# Designing a minibinder against Babesia 2-C-methyl-D-erythritol 2,4-cyclodiphosphate synthase

The target is 2-C-methyl-D-erythritol 2,4-cyclodiphosphate synthase from Babesia, an enzyme of the non-mevalonate pathway to isoprenoids.

Target sequence: MTAAILSHIIAILVVYNSNRAYLGVNCFRLSPGPGNGSAYAHHSRVLYSASEDTRTACRHRVGLGYDLHRLVGPGNGGKIFKLGGVFVENSNVFVLGHSDGDAVLHAVADAVLGAVGRGDIGEHFSDLDSTHEDLDSRAILEFALAEASRLGYRPCSVDLNIILQRPRLGRELKRRICESVGSLLGSGVCVNVKAKTNEGLDALGRGEAIACQSVALLEHV

Starting binder, 93 residues: MSESEKELLKIEEIFLELLEDFEEEEDEERKETIESLLFFVIYIIEVSGMNPGQLKKLYKLLEEFKNEFKGSSDPRRWRKKFIKFVSEVSKIR

Backbone model:
Amino acid sequence: MTAAILSHIIAILVVYNSNRAYLGVNCFRLSPGPGNGSAYAHHSRVLYSASEDTRTACRHRVGLGYDLHRLVGPGNGGKIFKLGGVFVENSNVFVLGHSDGDAVLHAVADAVLGAVGRGDIGEHFSDLDSTHEDLDSRAILEFALAEASRLGYRPCSVDLNIILQRPRLGRELKRRICESVGSLLGSGVCVNVKAKTNEGLDALGRGEAIACQSVALLEHV
Amino acid sequence: MSESEKELLKIEEIFLELLEDFEEEEDEERKETIESLLFFVIYIIEVSGMNPGQLKKLYKLLEEFKNEFKGSSDPRRWRKKFIKFVSEVSKIR
């Protein structure tokens, strides 16, 4: 019963989404069949097909993500330091920003959106600062995954660079980040985390910021 | 009928109402917002599994969104409501 009701809701949205797919490019429902419409319907299908070919032909899609946050010391208004949903204990480092500032989850979300051609985090969450919401970075990632799922894709592999001068990320913390990110992405997703410094150069090397780069490979389901 | 099934039927009803509002909506950004929100809710229900209490909270959030969406044409206001909705749904889990 519960599964049947949920399947009914999903079926409604699938039918709705199928009708929607033609509204942004052409008026499929308003383009009559072969008559007038043989030429117009043919042009609409050709135009739609041309705009859709690379997306429907790709069994896999790749996305690139990047995020940067300013770091501050204790008592300077920063938030507790998290990476991939894992607290970085005893760091004496705090993140400035309006979200919870998880550069790892943001970079992964950014990569997932990029892979499915849904833009970037800013395009979807542009008013976050004006809302004064302390938005959980998990929610941003879950939104990106929902957009991917809507288009028929799921993540299968994620590789991460975490660029952080101090504190150094130990083997155990990297393992916890891999496990945490993997659990958020779903079963069977390969996650790899690499810790880098910036060799003491620039704001990253001075410990004034953290950056994260992500590559995400998605597969069609 | 279980408590979960009762709550899911209520969520189905408000989905249909939002889809009607969507079909009548002429602004493409507002239409896209409704669509993304509905697929986000389905995704969260599927991946997390919700008990009846969580489904009740989800219904309330959907109802609040529908009322605000219906009452405002200001793009900045309903974009803020969308961000708040995503935040609140994620907290239910």

The site is largely helical. It includes the target's I9 and L13 near the N-terminus, the surface from R138 to R150, and a stretch of helix and loop from H124 to D136. The starting binder faces the target with helices 1, 2 and 4.

All structures and outcomes here are computed from models of the complex, and none is measured. Each candidate is a set of edits to the reference, meaning the best design so far. Edited residues always belong to the binder, and the residues they touch belong to the target.

## 1. F15L+F40V+R76K

In the starting binder, F15 rests against the target's I9 and L13, F40 lies on E142, F143 and A146, and R76 grazes D127. The candidate scores far below the reference and is dropped.

No reliable pose emerges, so the new contacts are unknown. Shrinking two aromatic side chains plausibly removes too much packing, but their effects cannot be separated.

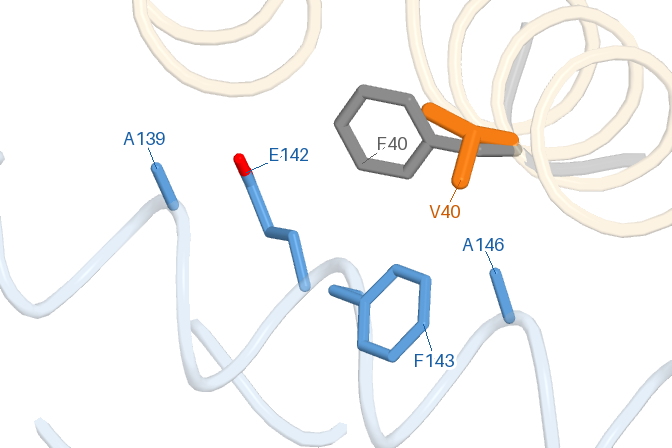
F40V laid onto the earlier pose, with the old side chain gray, the new one orange, and target residues A139, E142, F143 and A146 blue. In every panel, a dashed line is a polar contact in that particular model; some don't hold up in repeat predictions, and the text doesn't count them.

## 2. E5F+L9M+F40M

On helix 1, E5 touches the target's M1, T2 and I5 and hydrogen-bonds to the T2 backbone, while L9 touches I5. F40 covers E142, F143 and A146. The modelled interaction gets weaker, and the reference stays.

M40 keeps the ring's partners, but F5 loses the hydrogen bond and M9 only brushes I5. The binder's E28 and E32 also lose salt bridges to target R20. Any of these changes could contribute.

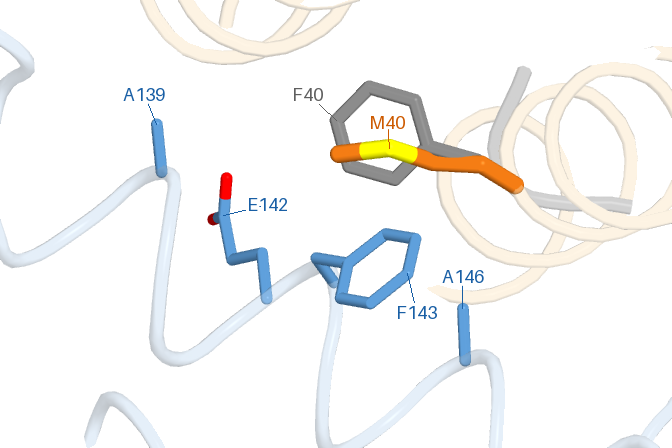
F40M beside target residues E142, F143 and A146.

## 3. V47T+S87N

V47 on helix 2 has no steady partner, and S87 on helix 4 lightly touches the target's E133 and L135. The predicted effect is about neutral, and neither edit is kept.

N87 settles against target L135 and hydrogen-bonds to the D136 backbone, while binder F15 loses L13. An added hydrogen bond need not improve a design, perhaps because it replaces bonds to water.

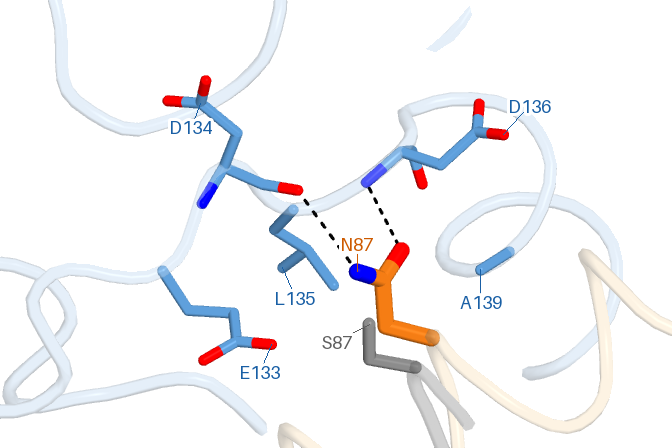
S87N beside target residues E133, L135 and D136.

## 4. L9F+F40Q+F82Q

L9 contacts the target's I5. F40 and F82 converge on target F143 from helices 2 and 4, with F40 also reaching E142 and A146. The calculation strongly disfavors this combination, so it is discarded.

The binder cannot be placed with confidence. A likely reason is that polar glutamines replace the hydrophobic cover over F143, though L9F may also matter.

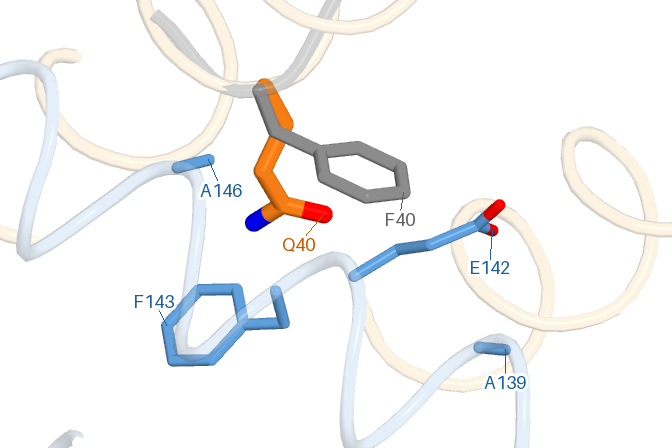
F40Q laid onto the earlier pose, near target E142, F143 and A146.

## 5. E35I+R76K+V86L

E35 forms salt bridges with the target's R20 and R150 and touches Y16. R76 grazes D127, and V86 sits on F125 and A139. The candidate scores about level with the reference, which stays.

I35 gives up the salt bridges but still leans on R150, K76 has no lasting contact, and L86 exchanges A139 for F143. Either those salt bridges contribute little or the new packing offsets their loss.

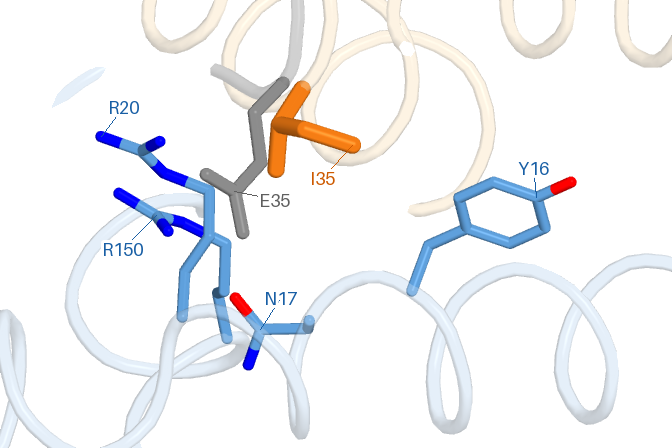
E35I among target residues Y16, R20 and R150.

## 6. F39A+E88K

F39 on helix 2 presses against the target's L13, N17 and R150. E88 on helix 4 lies near E133, another negative charge. This design is predicted to bind more tightly and becomes the reference.

A39 retains only R150, and K88 has no steady partner. Binder Y43 gains target E142, and binder K84 gains T131 and E133, although contacts with R20 are lost. The smaller side chain may let the helices seat better, and the lysine may relieve repulsion; neither edit is tested alone.

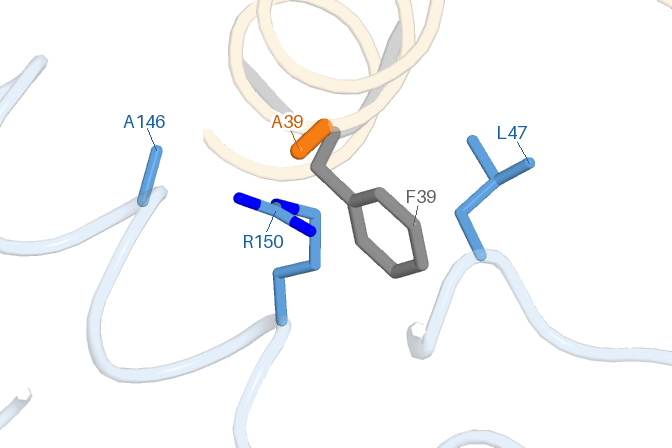
F39A near target A146 and R150, with the old binder laid onto the new pose.

## 7. E35I+I83T

In the new reference, E35 pairs with the target's R150, and I83 nestles among F125, D127, L128 and T131. The predicted effect is negative, so the edits are dropped.

The pose shifts, with I35 touching L13, Y16 and R150, and T83 touching F125 and L135. Because candidate 5 tolerates E35I, suspicion falls on the smaller, more polar threonine, which probably fills the isoleucine's niche poorly.

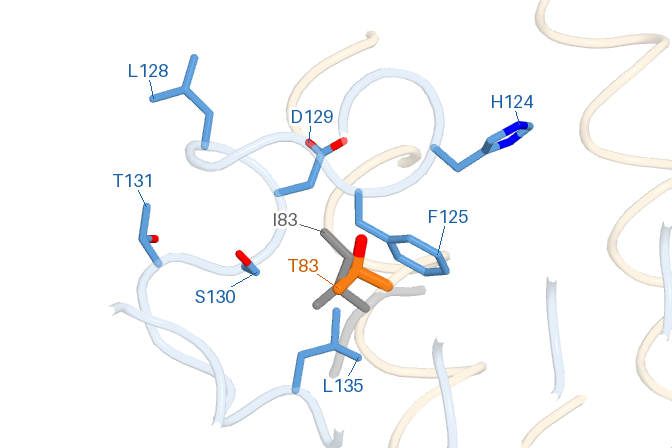
I83T among target residues F125, L128, T131 and L135.

## 8. E46R+S72T+R79K

Neither E46 on helix 2 nor S72 in a loop holds a steady contact, while R79 forms a salt bridge with the target's D127. The modelled interaction is essentially unchanged, and the reference stands.

In a shifted pose, R46 hydrogen-bonds to target S149 and K79 hardly reaches D127. The gain and the loss may cancel, or both may be minor.

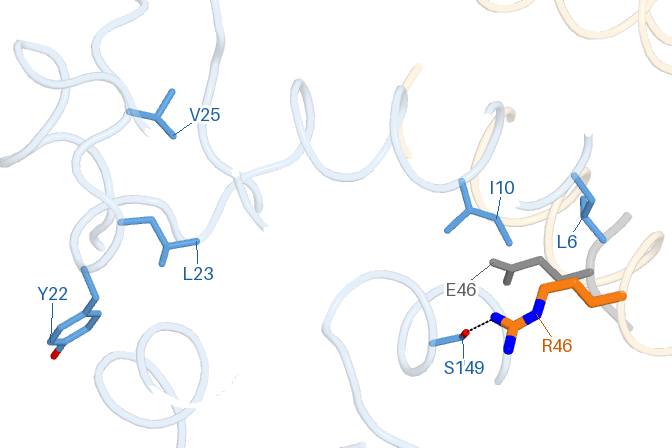
E46R with target residues L6, I10 and S149.

## 9. F40L+E46V

F40 lies across the target's E142, F143 and A146, whereas E46 has no regular partner. The candidate is predicted to bind much more weakly and is set aside.

L40 loses F143, and V46 stays out of contact. The pose moves, and the binder's Y43 and I44 both come off target E142. This suggests that leucine, although hydrophobic, lacks the reach and flat face that help phenylalanine seat helix 2.

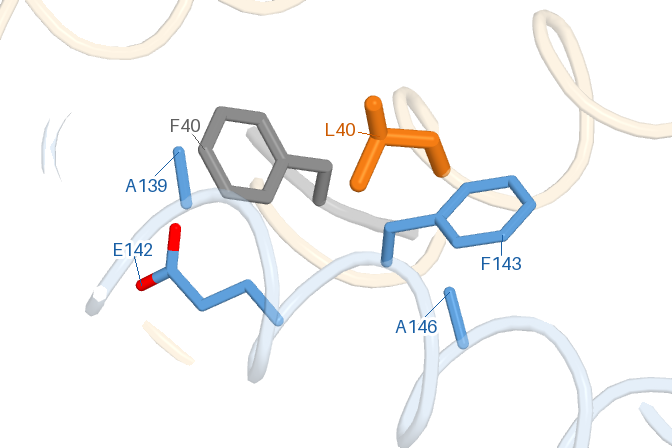
F40L facing target residues E142, F143 and A146.

## 10. F22A+R93E

F22 on helix 1 makes no steady contact. The terminal R93 forms a salt bridge with the target's E142 while lying against the like-charged R138. The pair scores below the reference and is not kept.

Neither new residue engages the target, and binder E35 loses its bridge to R150. Losing the E142 pairing may outweigh any relief near R138, though F22A could also loosen the binder's own packing.

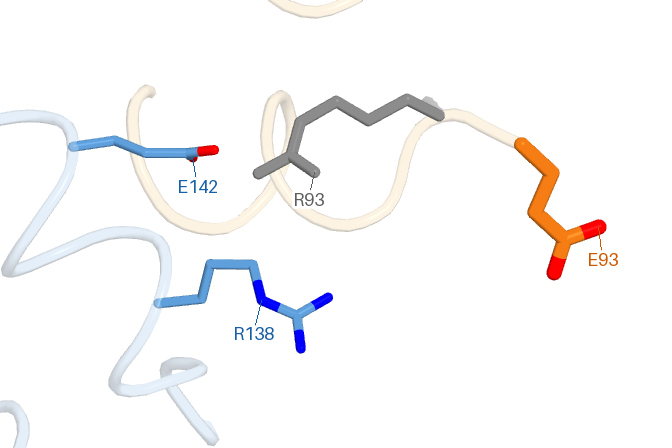
R93E beside target residues R138 and E142.

## 11. E12K+F15L+I83T

E12 and F15 both rest on the target's I9, and I83 contacts F125, D127, L128 and T131. The modelled interaction gets far weaker, leaving the reference in place.

K12 hydrogen-bonds to target H8, L15 only skims I9, and T83 touches F125 and H132. Helix 4 also loses its salt bridge to D127 and hydrogen bond to E133. As in candidate 7, threonine appears to unsettle this helix, and F15L may add to the cost.

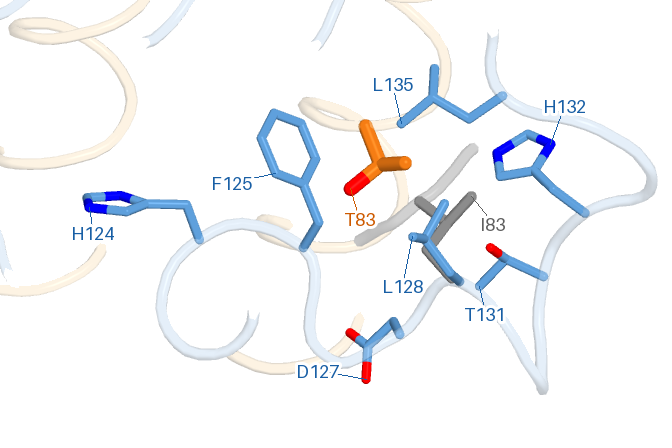
I83T with target residues F125, D127, L128, T131 and H132.

## 12. E12K+S72T+V86I

E12 touches the target's I9, S72 has no steady partner, and V86 now only brushes F125, L135 and A139. The calculation favors this candidate, and all three edits pass into the reference.

I86 packs against F125, A139 and F143, and binder K80 gains target S130. K12 keeps I9, while T72 remains unengaged. Better filling of the hydrophobic patch by isoleucine is the likeliest explanation, although that edit is not isolated.

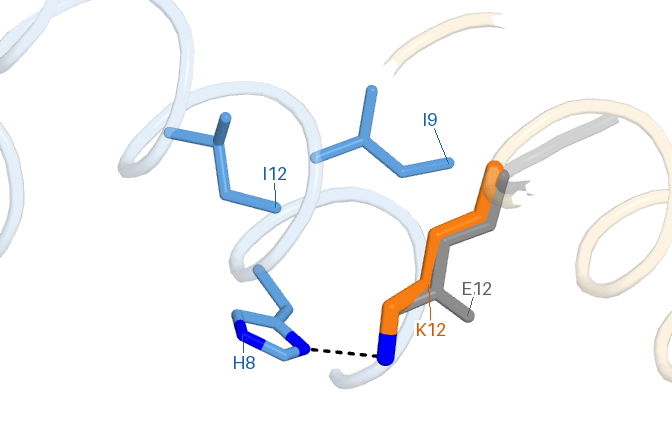
E12K near target H8, I9 and I12, with the old binder laid onto the new pose.

## 13. F22Y+E32D

F22 has no lasting target contact, and E32 on helix 2 just reaches the target's R118. The predicted effect is strongly negative, and both edits are dropped.

The model gives no dependable pose, and the old contacts do not explain why such conservative edits cost so much.

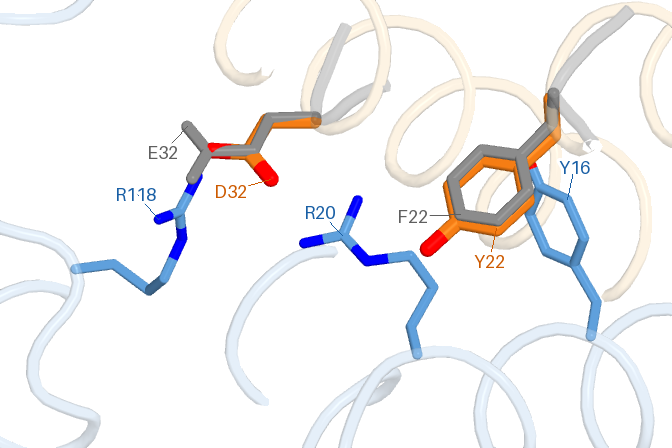
E32D and F22Y laid onto the earlier pose, with target Y16, R20 and R118.

## 14. E32D+E35I

E32 grazes the target's R118, and E35 holds a salt bridge to R150. Predicted binding stays about the same, so the reference is retained.

D32 forms a salt bridge with R118, and I35 lies against R150, again suggesting that position 35 can do without its charge. Tolerance of D32 here points toward F22Y, or its combination with E32D, as the trouble in candidate 13.

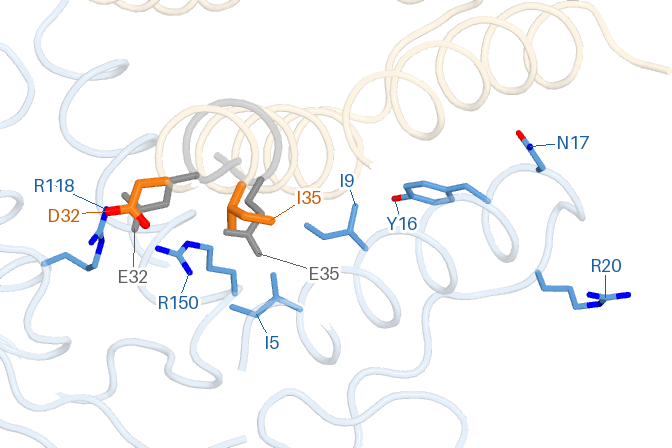
E35I and E32D with target residues Y16, R20, R118 and R150.

## 15. E32R+I83P

E32 sits at the edge of contact with the target's R118, while I83 lies among F125, D127, L128 and T131. This candidate scores far below the reference and is discarded.

R32 puts a positive charge near R118, and P83 keeps only F125. The binder's K80 loses T131, and its K84 and S87 lose packing with E133. Proline lacks a backbone hydrogen-bond donor and probably distorts helix 4, with charge repulsion a possible further cost.

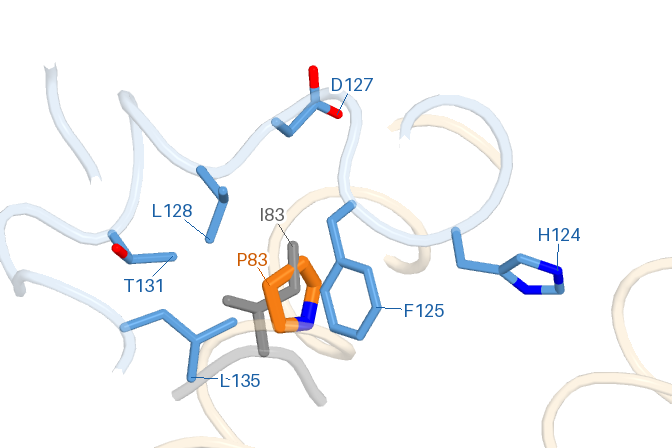
I83P among target residues F125, D127, L128 and T131.

## 16. L16F+E32L+A39I

L16 has no steady partner, E32 lightly touches the target's R118, and A39 fits against A146 and R150. The set is heavily disfavored by the calculation and is not carried forward.

No trustworthy pose is found. Branched isoleucine may crowd the space that alanine occupies, but the other edits could also be responsible.

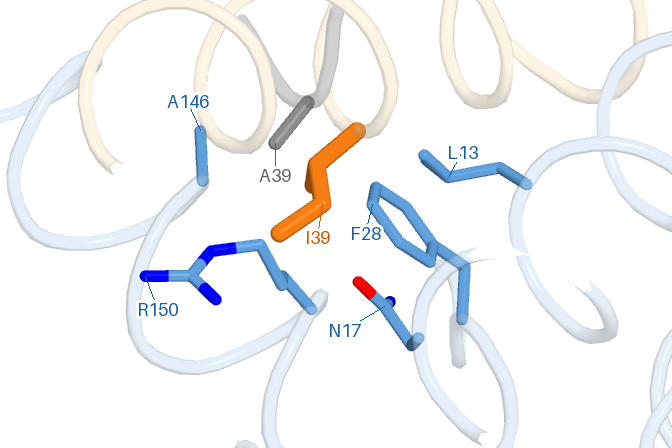
A39I laid onto the earlier pose, near target L13, N17, A146 and R150.

## 17. K12E+A39F+K88E

These edits restore three starting residues. K12 touches the target's I9, A39 touches A146 and R150, and K88 has no steady contact. The design is predicted to bind more weakly, and the reference holds.

E12 keeps I9 and hydrogen-bonds to H8, while F39 touches only R150. The pose shifts, taking binder K84 off T131 and E133, and binder I86 off F125. Bulk at 39 or renewed negative charge at 88 may displace helix 4.

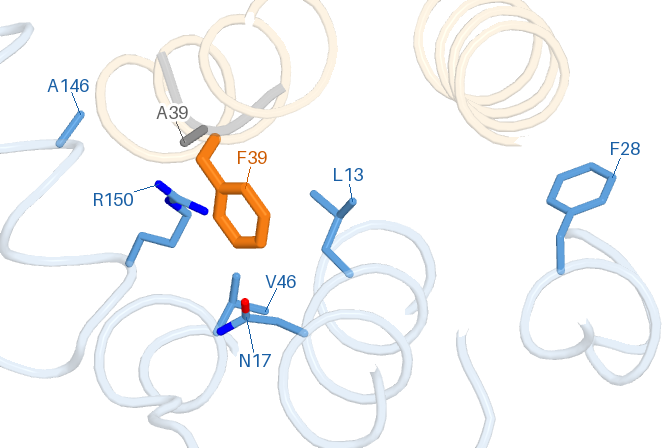
A39F with target residues L13, N17, A146 and R150.

## 18. K12E+A39F

Here K88 stays, and the edits fall only on K12, which rests on the target's I9, and A39, which meets A146 and R150. The modelled interaction gets weaker, and the edits are dropped.

E12 keeps I9, F39 loses A146, and binder I86 comes off F125 and F143, although binder E32 gains a salt bridge to R150. A decline therefore does not require K88E. The large ring at 39 is the more plausible cause, but K12E cannot be excluded.

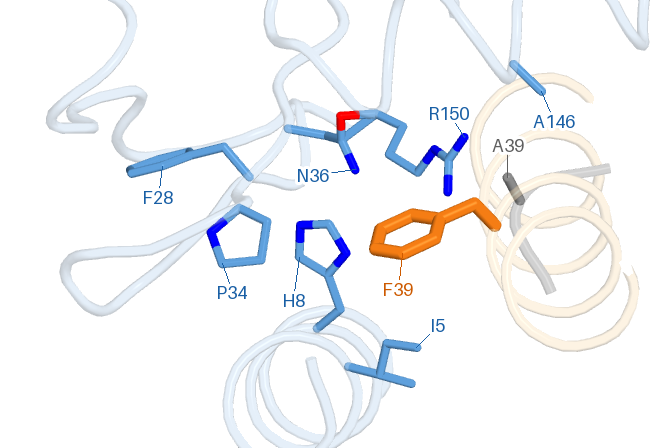
A39F with target residues F28, A146 and R150.

## The resulting design

The best design is candidate 12, which carries E12K+F39A+S72T+V86I+E88K. It scores far above the starting binder, and its interface is predicted with confidence.

Final sequence: MSESEKELLKIKEIFLELLEDFEEEEDEERKETIESLLAFVIYIIEVSGMNPGQLKKLYKLLEEFKNEFKGTSDPRRWRKKFIKFISKVSKIR

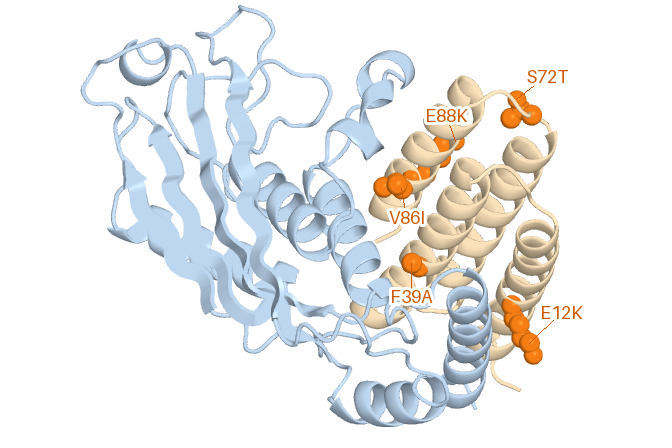
The whole final complex, with the target pale blue, the binder pale orange and side chains that differ from the start as orange spheres.

## What this target wants from a binder

The predictions favor a hydrophobic core built from helices 2 and 4. The binder's F40, F82 and I86 surround target F143, its I83 and I86 cover F125, and its Y43 lies on E142, L145 and A146. The preferred designs have phenylalanine at 40, isoleucine at 83 and 86, and a small residue at 39. Binder K12, F15 and I42 add cover over target I9.

Around this core, the best model pairs binder K91 with target E133, R93 with E142, and E35 with R150, while binder S36 and S87 hydrogen-bond to E147 and E133, respectively. Positions 35, 79 and 87 appear to accept some change.

The calculations argue against replacing F40, putting threonine or proline at 83, adding bulk at 39 or making 93 acidic. Candidates that alter F15 or F22 also score below their references. Because every candidate combines edits, these preferences for individual positions remain inferences.